Student: The target is a 3-hydroxyacyl-ACP dehydratase FabZ family protein from Streptococcus mutans: MNDVRKKLKQRPPFLMVDRVIKADEDEVTCEKFVSENAAYLQGHFPEDPVFPGVLIIEFAAQSSMFLDFEKLGLEANNGYLANVEKFTFSELVRPGTILISRVHFKRVFGNFVITECEISDDQNNKVAKGILKFFIESKIN

The starting nanobody, numbered sequentially, is: QVQLQESGGGLVQPGGSLRLSCAASGSVSSILHMGWYRQPPGKQREWVATISDDDVIYYADSVKGRFAISRDNAKNTVYLQMNDLKPEDTAVYYCNAFDLDSTSWGQGTQVTVSS

Computed backbone of the complex, before any changes:
Amino acid sequence: MNDVRKKLKQRPPFLMVDRVIKADEDEVTCEKFVSENAAYLQGHFPEDPVFPGVLIIEFAAQSSMFLDFEKLGLEANNGYLANVEKFTFSELVRPGTILISRVHFKRVFGNFVITECEISDDQNNKVAKGILKFFIESKIN
Amino acid sequence: QVQLQESGGGLVQPGGSLRLSCAASGSVSSILHMGWYRQPPGKQREWVATISDDDVIYYADSVKGRFAISRDNAKNTVYLQMNDLKPEDTAVYYCNAFDLDSTSWGQGTQVTVSS
Repeated sequence: MNDVRKKLKQRPPFLMVDRVIKADEDEVTCEKFVSENAAYLQGHFPEDPVFPGVLIIEFAAQSSMFLDFEKLGLEANNGYLANVEKFTFSELVRPGTILISRVHFKRVFGNFVITECEISDDQNNKVAKGILKFFIESKIN
Repeated sequence: QVQLQESGGGLVQPGGSLRLSCAASGSVSSILHMGWYRQPPGKQREWVATISDDDVIYYADSVKGRFAISRDNAKNTVYLQMNDLKPEDTAVYYCNAFDLDSTSWGQGTQVTVSS
């Protein structure tokens, strides 16, 4: 497992990836435990905590940064989420859930990187899927 | 596949302690997490505690400070030490194991806390 904090600039409470389970040439698998502690769950919702769908998107986006951008001449920790497409949510996510992301390169053109994301939980339910587009700055050579 | 066998349940007075065990067999090398859930009488199953294969531990707020999860890798066994038990802890306790392909459950062990 890689040390997530060495690769991502985000820090708690906005660090959404707990560990990288595996990373292949074109695909990564990451996990996140959804804890009960959450400032973001106090308001969403006080008597019925549900992990927000927008944070599932953020989990997918942070997971995407563990793909191998180096081989493309791109600097992964210097990029921006440019577009969210076709995200569908099929299960509510409650505290105590472990989320698993599977993210792979879908398309690369210039500084734009498109990833396809699938999110499941630790009971093998499909939670979400969608497409993310990033603008990622070139490495200076 | 992974097979799970719980043990250690029983009847205990409030304030007492119990230790649950969950022995795993089969394809145990692929397990990413093992943990405990419980189903109180007339309620839905709820999460209690989880331990990862790299020894990261999580607890539900209702049991923090009273329950401790641990693992013995040589025996492929996960334990739940339950201290300061309360009537609200009465439930069937289930062991769970997760890998990327599947989720496995034990058959459950009854814990009853009553005066």

Tutor: The structures and binding outcomes here are model predictions, and experiments might show something different.

Student: The first design makes the binder edits D54N and Y58I in CDR2. D54 forms a salt bridge with target R19, and Y58 rests against target F33. What happens?

Tutor: It ranks far lower, so the starting design remains the baseline. No reliable binding arrangement emerges. Losing either the charge pair or the aromatic contact could be responsible.

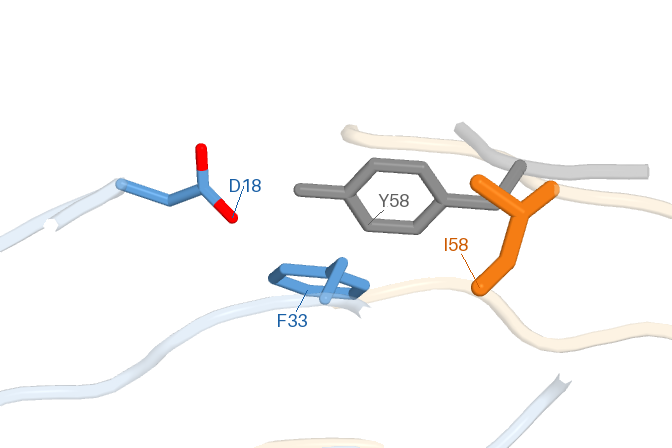
Y58I near target D18 and F33, with the old side chain gray, the new one orange and target residues blue. Only one of the repeated predictions is pictured each time, with dashes for its possible hydrogen bonds; some don't hold up in repeat predictions, and the text doesn't count them.

Student: What about D54Y alone, replacing that same partner of target R19?

Tutor: The ranking is about level, and the baseline stays. Y54 lies against target N2 and R19, while binder L100 loses contact with target I100. The salt bridge seems dispensable, perhaps because packing compensates.

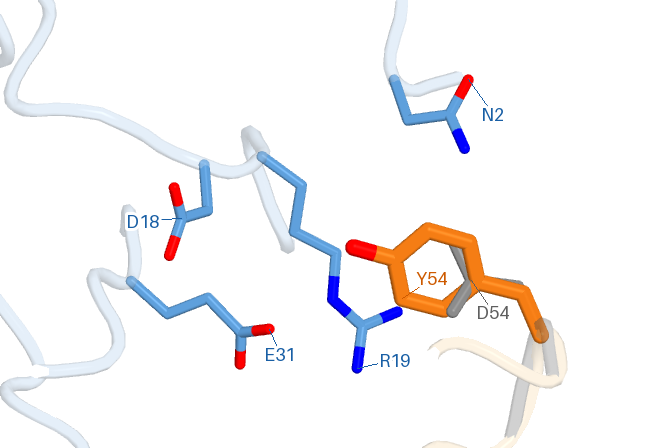
D54Y with target N2, D18, R19 and E31.

Student: Suppose D54I replaces that salt bridge, alongside S30G in CDR1, where serine has no stable target contact.

Tutor: That ranks higher and becomes the baseline. I54 leans on target R19, while G30 still makes no lasting contact. Isoleucine may suit the hydrocarbon stretch of the arginine side chain, though either edit could supply the gain.

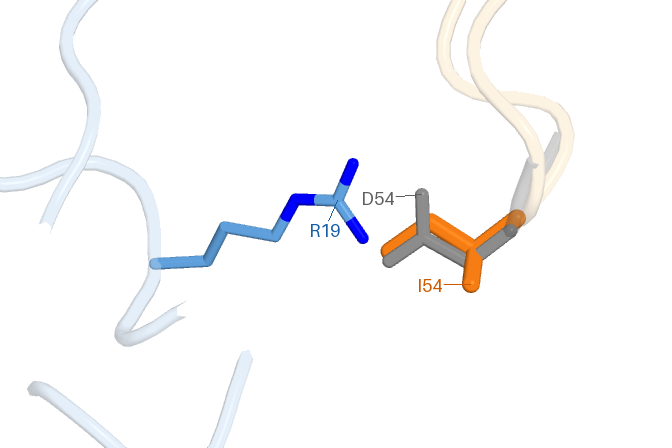
D54I beside target R19.

Student: How do S52D in CDR2 and D99E in CDR3 fare? S52 just grazes target R19, as D99 does target N124.

Tutor: Together they rank far lower, and the binder cannot be placed with confidence. An acid near an arginine does not guarantee a salt bridge. D52 might repel the neighboring binder D53, but the longer E99 could also interfere.

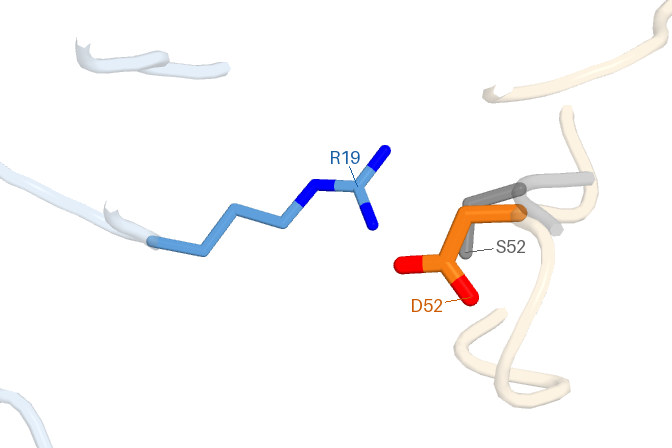
S52D beside target R19.

Student: Another design combines D53F and Y58G. D53 has a salt bridge to target R19, and Y58 contacts target F33.

Tutor: It ranks far lower, without a dependable predicted complex. Phenylalanine cannot pair charges with arginine, and glycine leaves no side chain to meet F33. Both losses plausibly matter.

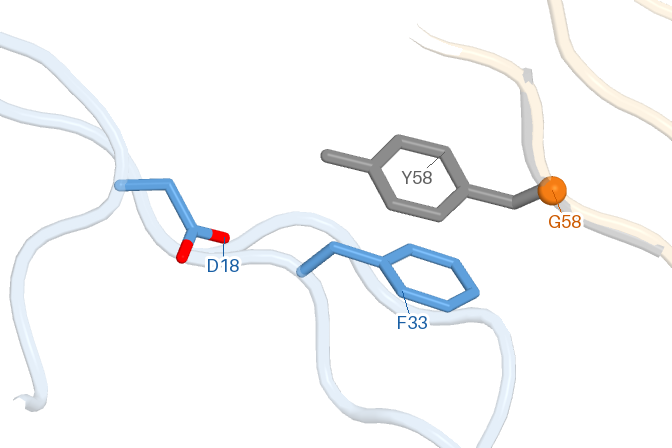
Y58G near target D18 and F33, with the variant overlaid on the earlier design.

Student: And D53S with V56K? D53 pairs with target R19, while V56, also in CDR2, has no persistent target contact.

Tutor: This design ranks lower. S53 hydrogen bonds to R19, and K56 finds no steady partner. A neutral hydrogen bond may be a poor substitute for the charge pair, although the lysine could contribute too.

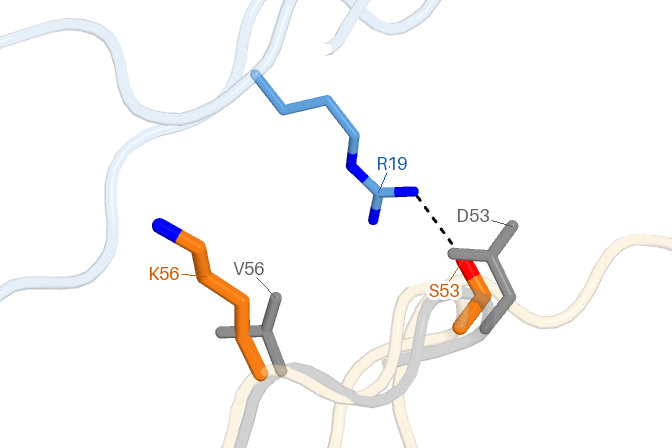
D53S and V56K with target R19.

Student: What if V56T comes with D101K in CDR3? V56 holds no target contact, and D101 only brushes target N124.

Tutor: The pair ranks higher, and both edits join the baseline. T56 remains without a stable partner, and K101 still only brushes N124. Elsewhere, binder T103 regains a hydrogen bond to N124 that the starting design has. The loop may be better positioned, but the edited residues' own contacts don't explain the gain.

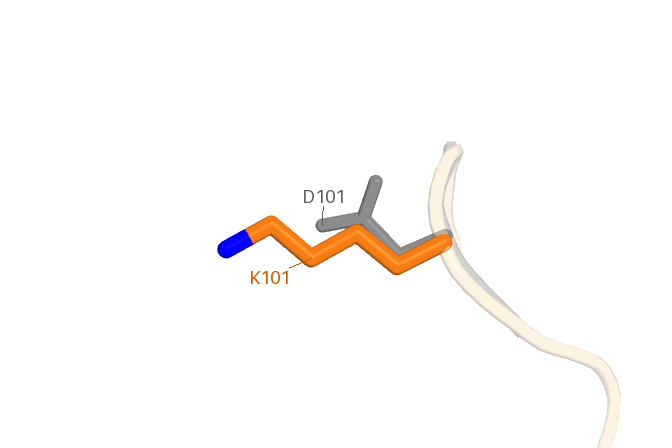
D101K, with no target residue close enough to draw.

Student: Nearby, binder S102 makes a backbone hydrogen bond with target N124. What does S102Q do?

Tutor: It leaves the ranking essentially unchanged and is not kept. Q102 hardly reaches N124, and binder N96 loses a hydrogen bond to target Q123. Neither bond appears essential here.

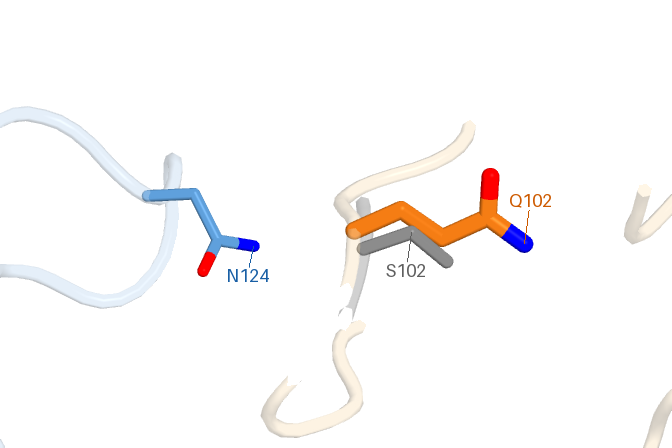
S102Q beside target N124.

Student: How about Y59M, at a CDR2 tyrosine that skims target E36?

Tutor: It ranks about the same, so the baseline keeps Y59. Methionine makes no consistent target contact, suggesting that this position contributes little to the interface.

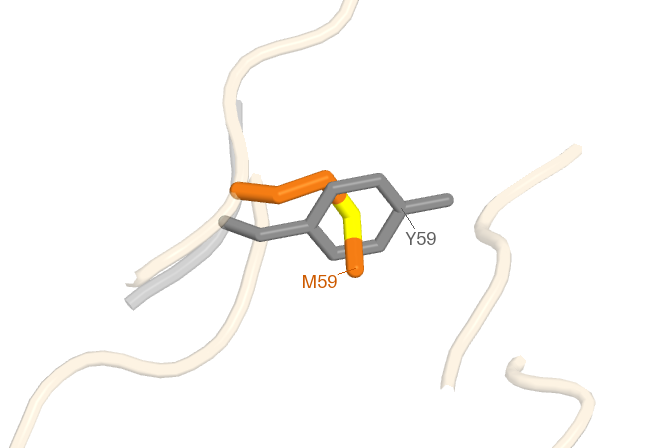
Y59M, with no target residue near enough to show.

Student: In CDR1, L32 sits against target I21. What comes of L32W?

Tutor: The design ranks far lower and has no convincing placement on the target. This single edit suggests that being hydrophobic is not enough: tryptophan's large, rigid rings probably don't fit where leucine does.

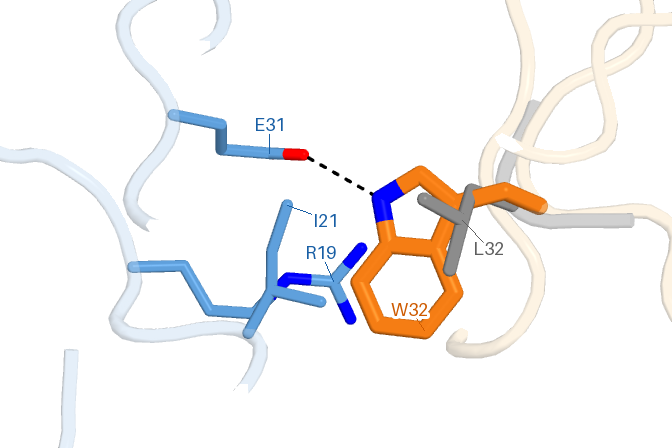
L32W with target R19, I21 and E31.

Student: Consider H33D with Y58V. H33, in CDR1, hydrogen bonds to target E31 and touches target I98, while Y58 meets target F33.

Tutor: That ranks far lower. The binder is modelled in a different position, with D33 forming a salt bridge to target R107 and touching target F109, and V58 against target F109 and F112. At the original site, aspartate would probably repel E31, and valine would cover less of F33. New contacts need not mean a better design.

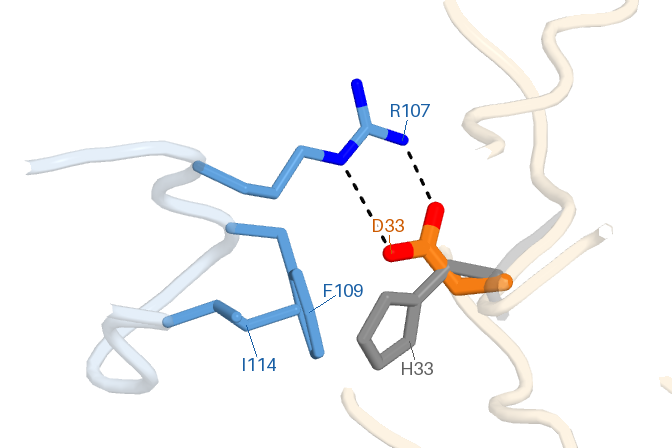
H33D with target R107, F109 and I114, with the earlier binder overlaid on the variant.

Student: What about L100E and S102D in CDR3? L100 contacts target I21, T29 and I100, with a backbone hydrogen bond to target R102. S102 has its backbone bond to target N124.

Tutor: They rank far lower, leaving the binding geometry uncertain. Putting glutamate on a largely nonpolar patch likely costs it favorable contact with water. The two added acids might also repel each other.

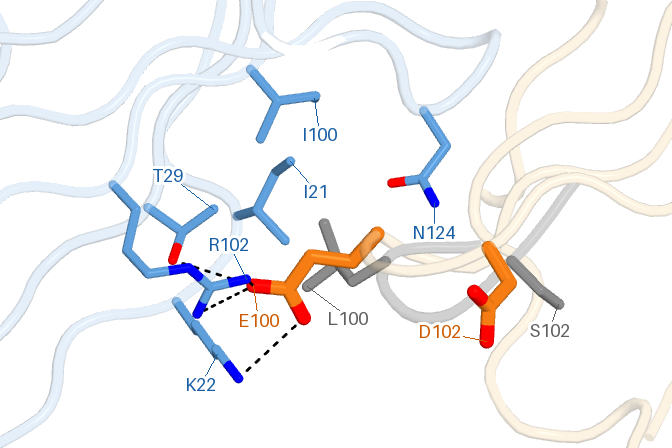
L100E and S102D with target I21, K22, T29, I100, R102 and N124.

Student: Binder D99 makes only glancing contact with target N124. How does D99T do?

Tutor: It ranks higher, giving a new baseline. T99 forms a backbone hydrogen bond with N124, although binder N96 loses its bond to target Q123. Since the new bond involves backbone, threonine may help by shaping the loop or by removing an unhelpful charge.

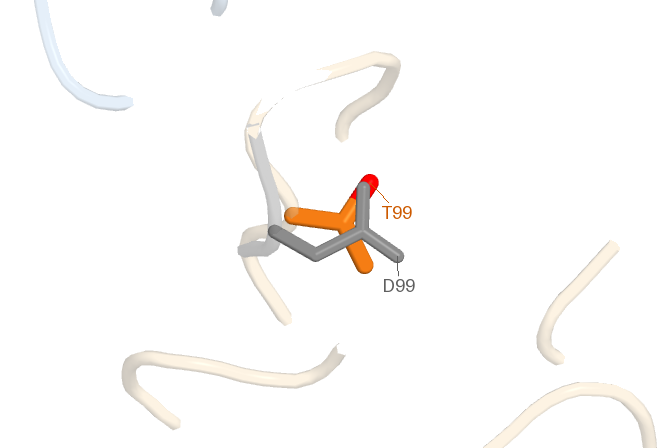
D99T, with no target residue within drawing distance.

Student: Suppose D53S is paired with Y58R, changing the salt bridge partner of target R19 and the ring against target F33.

Tutor: The result ranks far lower. S53 hydrogen bonds to R19, and R58 still lies against F33. Both contacts survive, but probably with less suitable chemistry. The drop is larger than with D53S and V56K, hinting that arginine replaces tyrosine poorly, though the baselines differ.

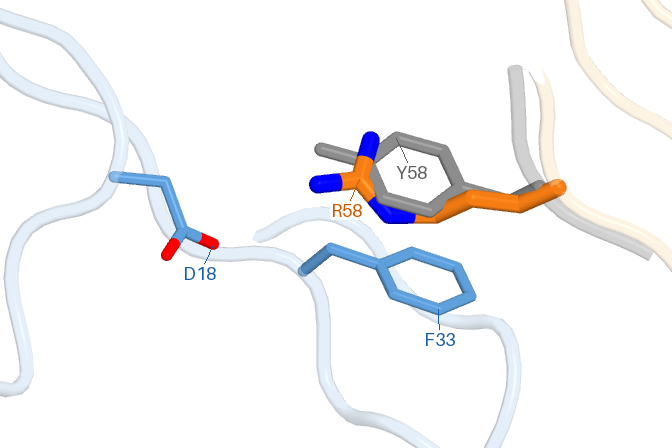
Y58R near target D18 and F33.

Student: What follows from T99L and T103S in CDR3? T99 has its backbone bond to target N124. T103 hydrogen bonds to N124 and the backbone of target D122, and rests on target Q123.

Tutor: This combination ranks far lower. L99 scarcely contacts N124, and S103 makes just a hydrogen bond to Q123, to which binder N96 also bonds again. Loosening the network around this target loop probably outweighs those new bonds, but the two edits' effects can't be separated.

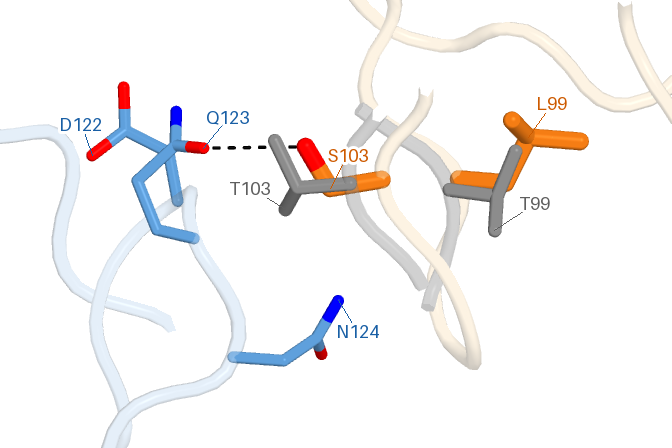
T103S and T99L with target D122, Q123 and N124.

Student: And I54P, where the binder's isoleucine leans on target R19?

Tutor: Proline ranks far lower, with no trustworthy bound arrangement. Aspartate, tyrosine and isoleucine are all accommodated here, so the likely problem is proline's restricted backbone distorting CDR2.

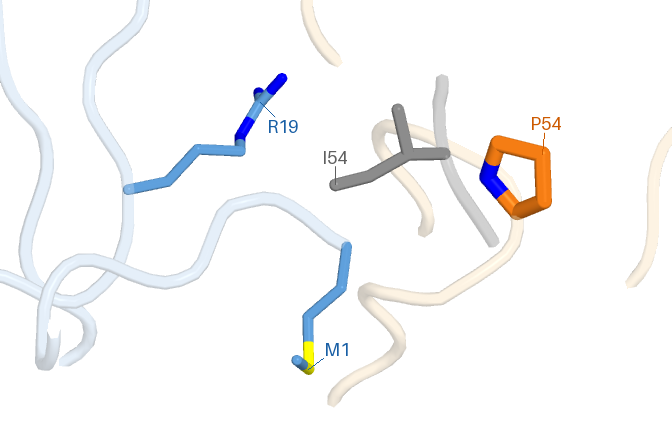
I54P with target M1 and R19.

Student: Which design is best overall?

Tutor: The one carrying S30G, D54I, V56T, D99T and D101K. It ranks far higher than the start, and its interface is predicted with moderate confidence.

Its sequence is: QVQLQESGGGLVQPGGSLRLSCAASGSVSGILHMGWYRQPPGKQREWVATISDIDTIYYADSVKGRFAISRDNAKNTVYLQMNDLKPEDTAVYYCNAFTLKSTSWGQGTQVTVSS

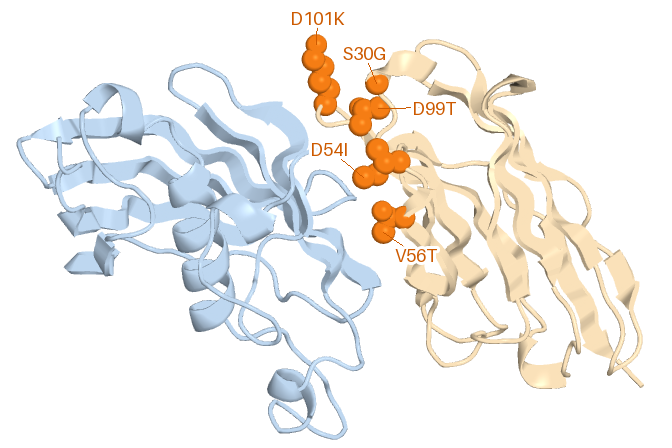
The whole final complex, with the target pale blue, the binder pale orange and side chains that differ from the start as orange spheres.

Student: What does this target want from a binder?

Tutor: The predictions favor well-fitted nonpolar contacts on the target's strands. Binder L32 and L100 meet target I21, binder F98 meets target I100, and binder W47 and Y58 cover target F33. Among the polar contacts, they favor an acid at binder position 53 for target R19 and keep binder H33 opposite target E31. Binder position 54 can trade its charge for packing.

Along the target loop from D122 to N124, the favored design makes hydrogen bonds through binder T99, S102 and T103, supported by framework Y37 and W105. Binder D61 bonds to target E36 and N37. The framework residues and F98 are never edited, so their importance is inferred from contacts alone, and D99T is the only gain traced to a single edit.

On the binder, the predictions disfavor tryptophan at 32 and proline at 54. They also argue against replacing D53 or Y58, adding acids at 33, 52 or 100, and changing T99 and T103 together, although those warnings all come from paired edits.